Researcher: The target is a methyltransferase type 11 domain-containing protein from Halobacteria.

Target sequence: MDTPLLLDVGGGRNPEPEHLNVDLRSIPEVDIIAAADELPISDETIDRVHVNSLVPHLNDYNRAFEEWSRVLKPGGDLIVAATHAHSTGIVQDADHRSWSWTSETPAYFDHEHPFAYYNKTELDLIECDVVAWARPDRKWLYPWSWAFSQTVKRITPEVADELMKLPFSGGRVRARYRKRVLEDDLA

Starting minibinder: MEEPPDIIIYNFGNPPKLAKKLEKIAKHPKNIKAFVLFIVEDPSKVEKIIEEYSKKYPQFEFEIEQ

Folding the sequences together gives this model.
């Protein structure tokens, strides 16, 4: 069984285990020095692309998604996690340059979405979740963080977006896409 | 390498961490052509490894940049 090629775009100093690490910075943890929207990788070479917490730092989401789709093999996975629009982290990080995600944002990159014409991707959105974080930084917040996380697990992502407006709430939007497999009609 | 590479990989003088990644690329069912660039202050740290890997993986190209 062949080992899949895994790519972590914007992995920085703490890339996903077993992934080739892409980052603009020339630091020891990086394997591929490149912009997220211009990868030195041939078409359909990669089995899986992970993007964690990079999205708010991008200048052009559409170009980036098109590039990630380009390097993915048909049937390959794209997994994107972004800080939720109502999380404290959106306003704390000095390098944030763009707006953030709600649970409805990932669908804009699904092939079948009414506004899919914004970009040229061949991706199917398989899964979209709001994942609430536990806040271990303050002991008195643990019951809230636990209860919030349990509630978010039991409701739709759309309702979870509204709950993220509550004080002391935090979380991420996580989306998984599959690159479309075109039927070989020459057979 | 006469054809453009499929992947360009950088390494900053830690060749053992790279070895596992190169093995995965070499074993991939598609014959992936990698260009590996070692960024090191002292080329002698990687010359032996480049010689070894060039023989083991003729599809890869290895260069040094200081």
């Amino acid at each position: 069984m062949d080992t899949p090629l895994l790519l972590d775009v914007g992995g920085g100093r703490n890339p996903e285990p077993e992934h080739l690490n892409v980052d603009l910075r020339s630091i020891p943890e990086v394997d591929i020095i490149a912009a997220a929207d211009e990868l030195p990788i041939s078409d359909e070479t990669i089995d899986r692309v992970h993007v964690n917490s990079l999205v708010p730092h991008l200048n052009d989401y559409n170009r980036a998604f098109e590039e990630w789709s380009r390097v993915l093999k048909p049937g390959g996975d794209l997994i994107v996690a972004a800080t939720h629009a109502h999380s404290t982290g959106i306003v704390q990080d000095a390098d944030h340059r763009s707006w953030s995600w709600t649970s409805e944002t990932p669908a804009y990159f699904d092939h079948e979405h009414p506004f899919a014409y914004y970009n040229k991707t061949e991706l199917d959105l398989i899964e979209c979740d709001v994942v609430a974080w536990a806040r271990p930084d303050r002991k008195w917040l643990y019951p809230w963080s636990w209860a919030f996380s349990q509630t978010v697990k039991r409701i739709t992502p759309e309702v979870a977006d509204e709950l993220m407006k509550l004080p002391f709430s935090g979380g991420r939007v996580r989306a998984r896409y599959r690159k479309r497999v075109l039927e070989d009609d020459l057979a | 390498m006469e054809e453009p590479p499929d992947i360009i990989i950088y390494n900053f003088g830690n060749p053992p961490k790279l070895a596992k990644k190169l093995e995965k690329i070499a074993k991939h069912p598609k014959n992936i052509k990698a260009f590996v660039l070692f960024i090191v202050e002292d080329p002698s740290k990687v010359e032996k490894i480049i010689e070894e890997y060039s023989k083991k993986y003729p599809q890869f190209e290895f260069e040094i940049e200081q």

Modeller: All structures and outcomes here are computed predictions, plausible but untested by experiment.

Researcher: Does pairing I9T with K24A strengthen the binder's hold on the target?

Modeller: No, predicted binding gets weaker, and the model finds no reliable placement. Alanine cannot form the salt bridge from K24, in the binder's first helix, to target E18, while threonine makes a first-strand position near target D31 more polar. Either substitution could be responsible.

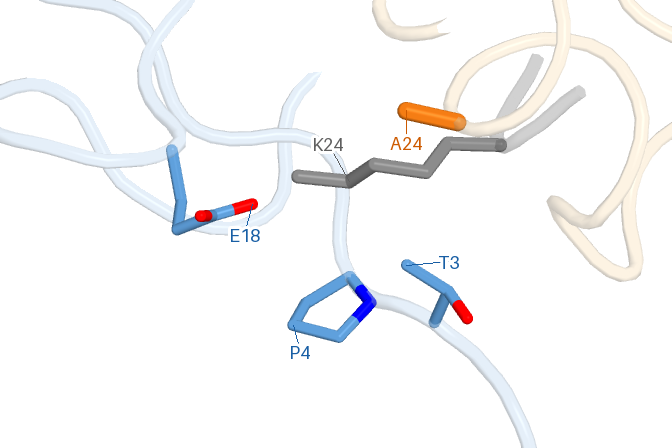
K24A near target T3, P4 and E18, with the old side chain gray, the new one orange and target residues blue. Dashes in these pictures mark polar contacts in a single prediction; the text follows the consensus of the predictions, so the two can differ.

Researcher: Would F12W hurt how the binder sticks?

Modeller: No, it likely has no real effect. Binder F12, in a loop, rests against target S26, I27 and P28. Tryptophan keeps these contacts, reaches target I33 and hydrogen-bonds to the backbone of I27 and V30, yet the additions bring no clear gain. Phenylalanine stays.

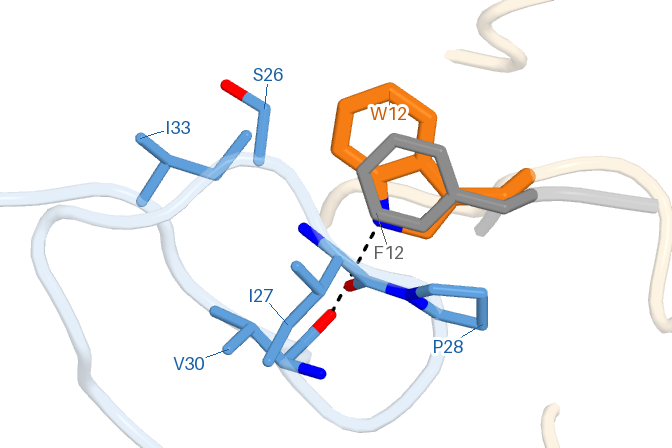
F12W beside target S26, I27, P28, V30 and I33.

Researcher: How does I9L compare with the parent sequence?

Modeller: It probably outperforms it by a wide margin. Isoleucine only grazes target D31, whereas leucine settles against target I32. Binder I8 gains a backbone hydrogen bond with target P40, and binder K17 engages the target's P28 backbone and D31. Leucine branches farther from the backbone, which may let the whole strand seat better. I9L joins the parent sequence.

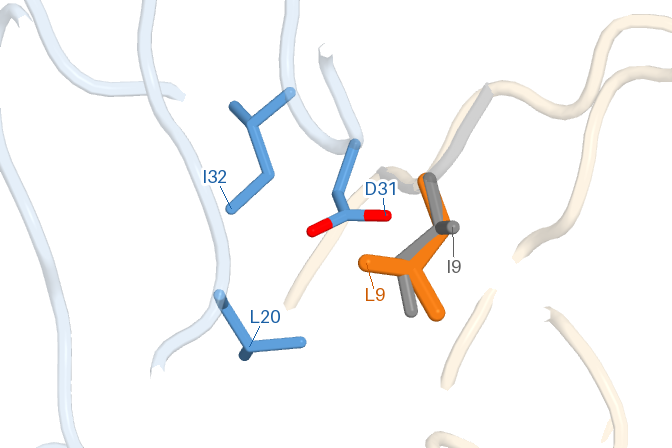
I9L with target L20, D31 and I32.

Researcher: Does K24R tighten the binder's grip?

Modeller: No, predicted binding stays roughly where it was. Arginine keeps the salt bridge to target E18, touches T3 and shifts a hydrogen bond from the E18 backbone to that of P4. Either long, positive side chain seems adequate, and lysine stays.

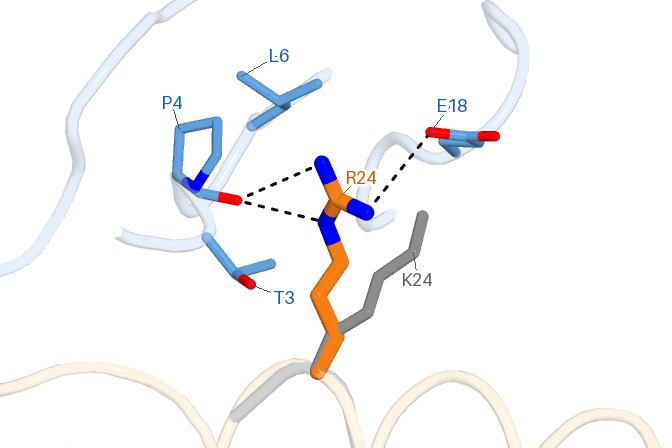
K24R among target T3, P4, L6 and E18.

Researcher: Would K21S hurt binding?

Modeller: Yes, it's predicted to hurt badly. K21, in the binder's first helix, lies against target L20, forms a salt bridge with D31 and hydrogen-bonds to the H19 backbone. Serine keeps only a hydrogen bond to D31, and binder F12 and K17 lose contact with target P28. Serine may be too small to support this part of the interface.

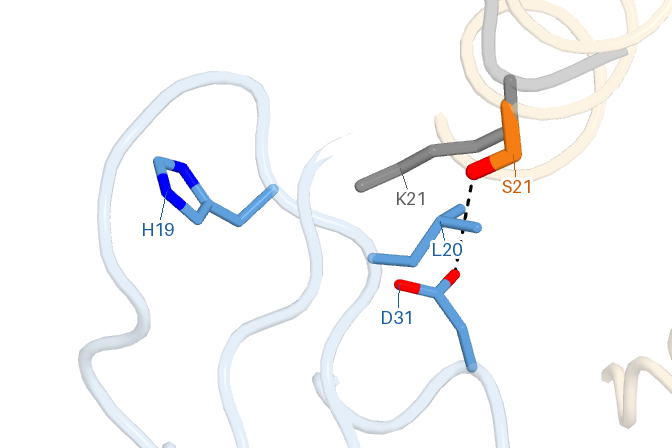
K21S near target H19, L20 and D31.

Researcher: Evaluate L9R together with H28F against the parent sequence.

Modeller: The pair probably underperforms it severely, with no dependable binding arrangement. Arginine puts a charge where binder L9 meets hydrophobic target I32. Phenylalanine cannot make the hydrogen bonds from the binder's loop residue H28 to target D47 and K73. This trial cannot separate the effects.

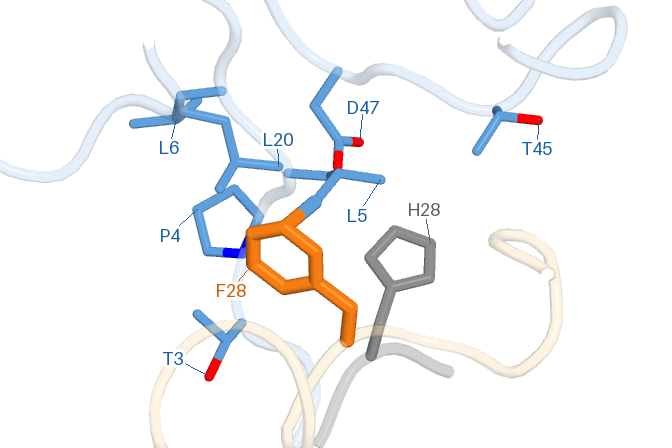
H28F with nearby target residues including L5, T45 and D47.

Researcher: Does combining K21N and H28Q strengthen binding?

Modeller: Yes, it's predicted to. N21 gives up the salt bridge but hydrogen-bonds to target D31 and, unlike serine, still touches L20. Q28 retains target L5 and K73, exchanging the hydrogen bond to D47 for one to the T3 backbone. A charge at binder position 21 thus seems dispensable, though neither substitution can be credited alone. Both enter the parent sequence.

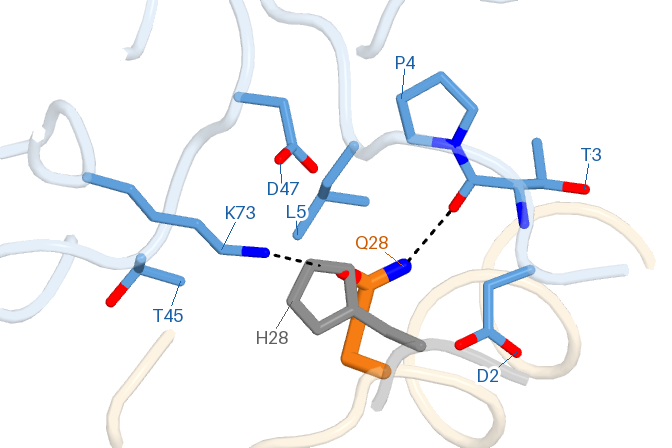
H28Q among target T3, L5, D47 and K73.

Researcher: Would K20W with I39W weaken the binder's hold?

Modeller: Yes, a loss is expected. In the binder's first helix, W20 leans on target E18, which lysine only brushed, and binder K24 loses its salt bridge to that residue. In the second strand, I39 skims target S26 and I33, while W39 makes no lasting contact. The lost bridge may be the cost, but the trial isolates neither substitution.

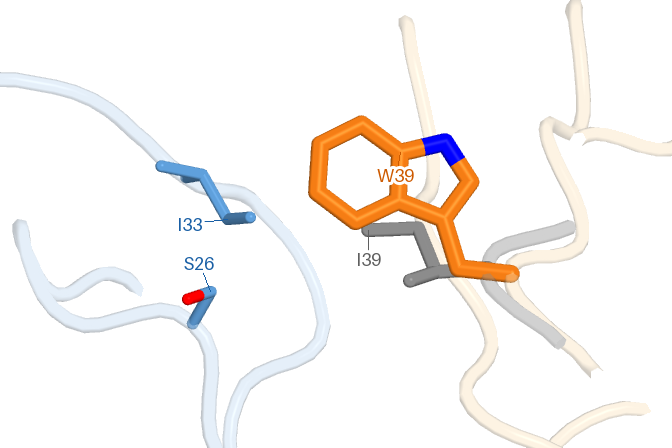
I39W near target S26 and I33.

Researcher: How does Q28N fare against the parent sequence?

Modeller: It probably underperforms. Glutamine touches target L5 and hydrogen-bonds to K73 and the T3 backbone. Asparagine, a carbon shorter, makes only faint contact there in this model, suggesting that reach helps. A new hydrogen bond from binder K30 to the target's E44 backbone apparently doesn't compensate.

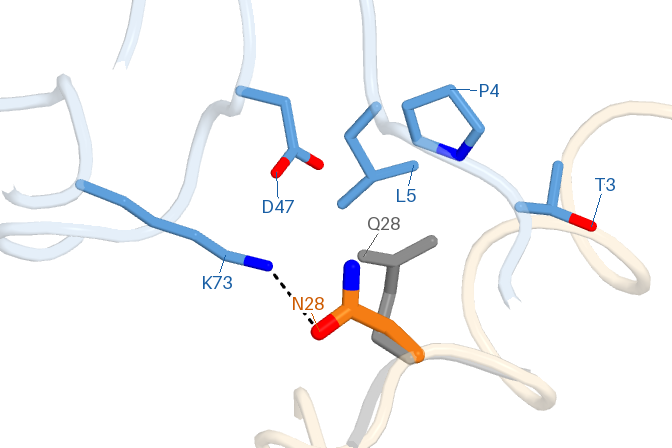
Q28N with target T3, P4, L5, D47 and K73.

Researcher: Does N31P improve the hold on the target?

Modeller: No, modelled binding is about unchanged. Neither residue at this binder loop position makes sustained target contact. Proline restricts the backbone, which the loop appears to tolerate, but asparagine stays.

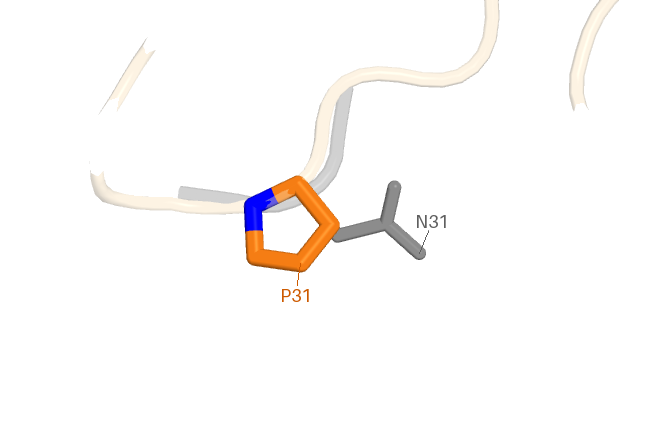
N31P, with no target residue close enough to draw.

Researcher: Would D6R hurt binding?

Modeller: No, it likely makes little difference. Binder D6, just before the first strand, meets target S42 through both side chain and backbone. Arginine preserves the backbone hydrogen bonding, which may be why reversing the charge is tolerated. Aspartate stays.

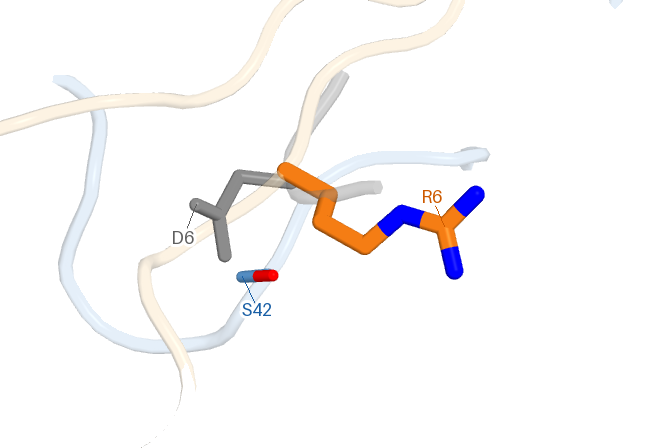
D6R beside target S42.

Researcher: Evaluate Q28N and N31P together.

Modeller: They probably match the parent sequence, which stays as it is. Here binder N28 does reach target L5 and K73, missing only the T3 backbone bond, while P31 remains out of contact. Proline might position the loop to suit the shorter amide, but the contacts don't establish that, so the penalty for Q28N alone deserves caution.

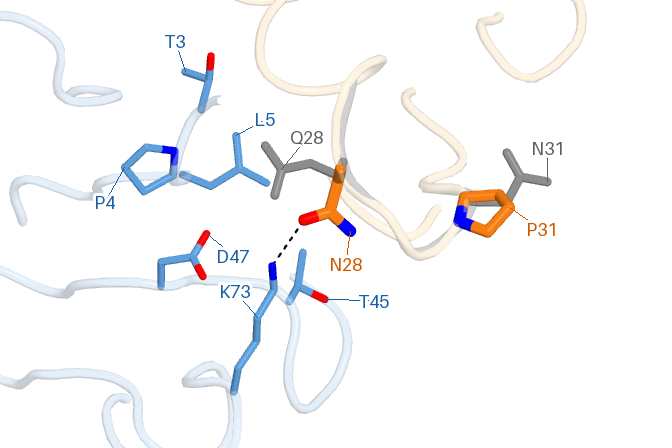
Q28N and N31P, with target residues including T3, L5, D47 and K73.

Researcher: Does I7E with Y10E strengthen binding?

Modeller: No, predicted binding is much weaker, and no convincing complex emerges. In the binder's first strand, I7 contacts target I32 and I41, while Y10 covers target I32 and I33 and pairs backbones with D31. Glutamates would put negative charge on hydrophobic surface beside an aspartate, though each one's share of the loss is unknown.

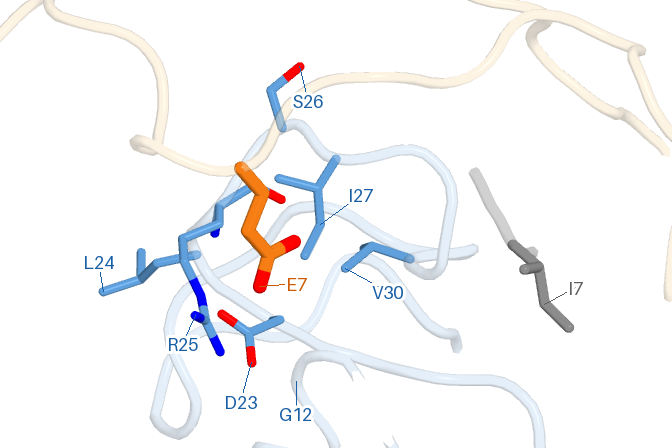
I7E, with the variant laid onto the earlier design's pose, near target residues including D23, R25, S26 and I27.

Researcher: Would L9R alone hurt how the binder sticks?

Modeller: Yes, a large loss is predicted. Leucine's snug contact with target I32 gives way to glancing contacts with D31, I32 and I33. Binder F12 also loses target I27 and P28, and binder K17 loses its bond to the P28 backbone. A long, charged side chain seems to unseat this region, which could suffice to explain the earlier result with H28F.

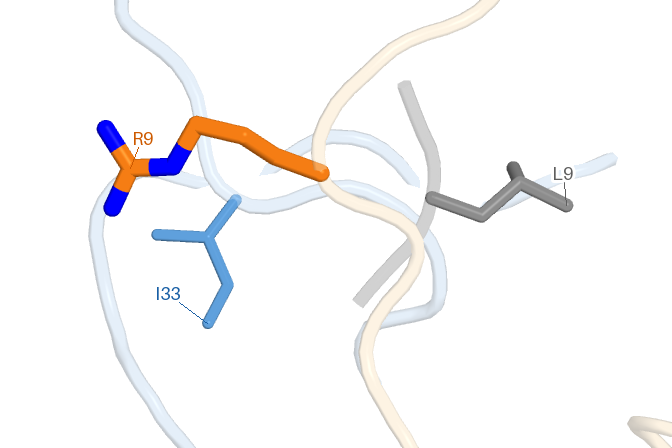
L9R near target I33, with the old binder laid onto the new pose.

Researcher: How does F12H compare with the parent sequence?

Modeller: It probably matches it. Histidine lies against target S26, I27 and P28 as phenylalanine does, adding hydrogen bonds to S26 and the I27 backbone. As with tryptophan, a ring on this loop seems sufficient, and extra polar contacts add little. Phenylalanine stays.

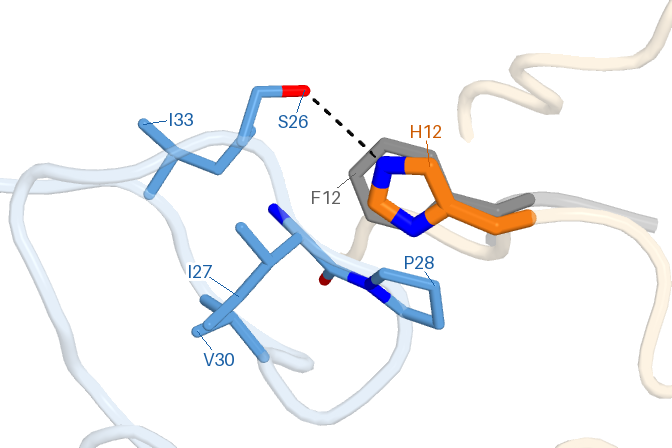
F12H beside target S26, I27, P28, V30 and I33.

Researcher: Does K24Y strengthen the binder's hold?

Modeller: No, it's expected to weaken it. Tyrosine still touches target T3 but loses both the salt bridge and the backbone hydrogen bond to E18. Since arginine is tolerated, positive charge is probably what this position needs.

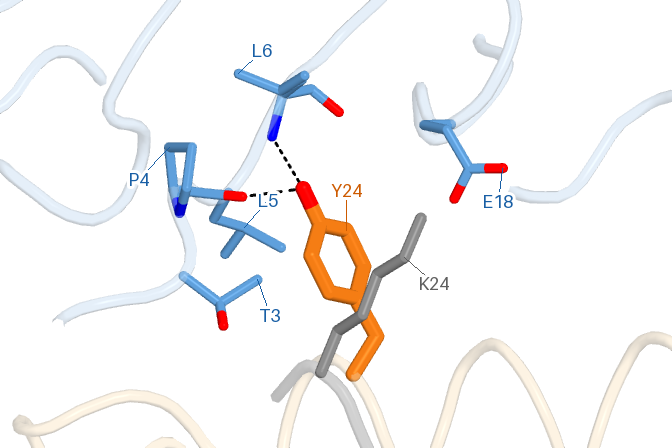
K24Y among target T3, P4, L5, L6 and E18.

Researcher: Would I25E hurt binding?

Modeller: Yes, it's predicted to hurt greatly, leaving no trustworthy placement. I25, in the binder's first helix, only brushes target L5, so lost contact hardly explains this. Glutamate may bury a charge near that leucine or disturb the binder's own fold.

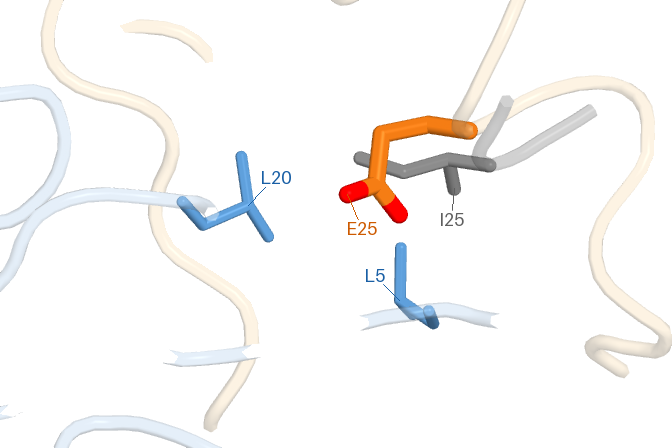
I25E near target L5 and L20, with the variant laid onto the earlier design's pose.

Researcher: Which design is best overall?

Modeller: The one carrying I9L, K21N and H28Q, which has a confidently modelled interface and is predicted to bind far better than the start.

Final sequence: MEEPPDIILYNFGNPPKLAKNLEKIAKQPKNIKAFVLFIVEDPSKVEKIIEEYSKKYPQFEFEIEQ

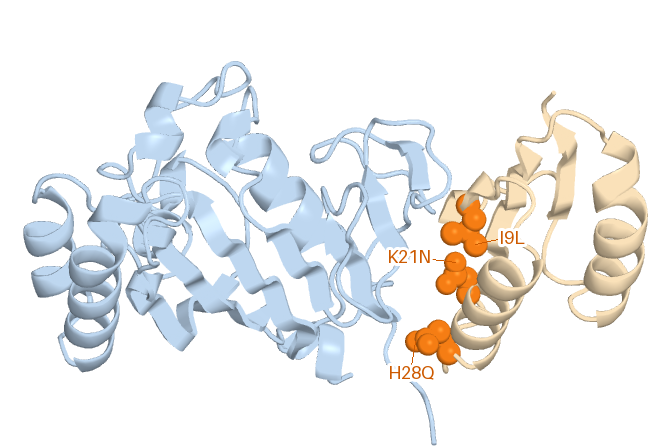
The final complex, with the target pale blue, the binder pale orange and side chains that differ from the start as orange spheres.

Researcher: What does this target want from a binder?

Modeller: The predictions favor a strand and adjoining loop that hydrogen-bond to the target's backbone at D31, P40 and S42, with binder I7, L9 and Y10 covering the hydrophobic surface around target I32. Leucine at position 9 gives the clearest single gain, and a ring at 12 suits the target's S26 to P28 loop.

Along the binder's helix, they favor K17 and N21 facing target D31, with N21 also reaching L20, and lysine or arginine at 24 for target E18. Glutamine at 28, adopted together with N21, suits target T3, L5 and K73. Binder positions 6 and 31 tolerate the changes tried.

They disfavor charge at binder positions 9 and 25, glutamates together at 7 and 10, tryptophans together at 20 and 39, serine at 21, and giving up the positive charge at 24.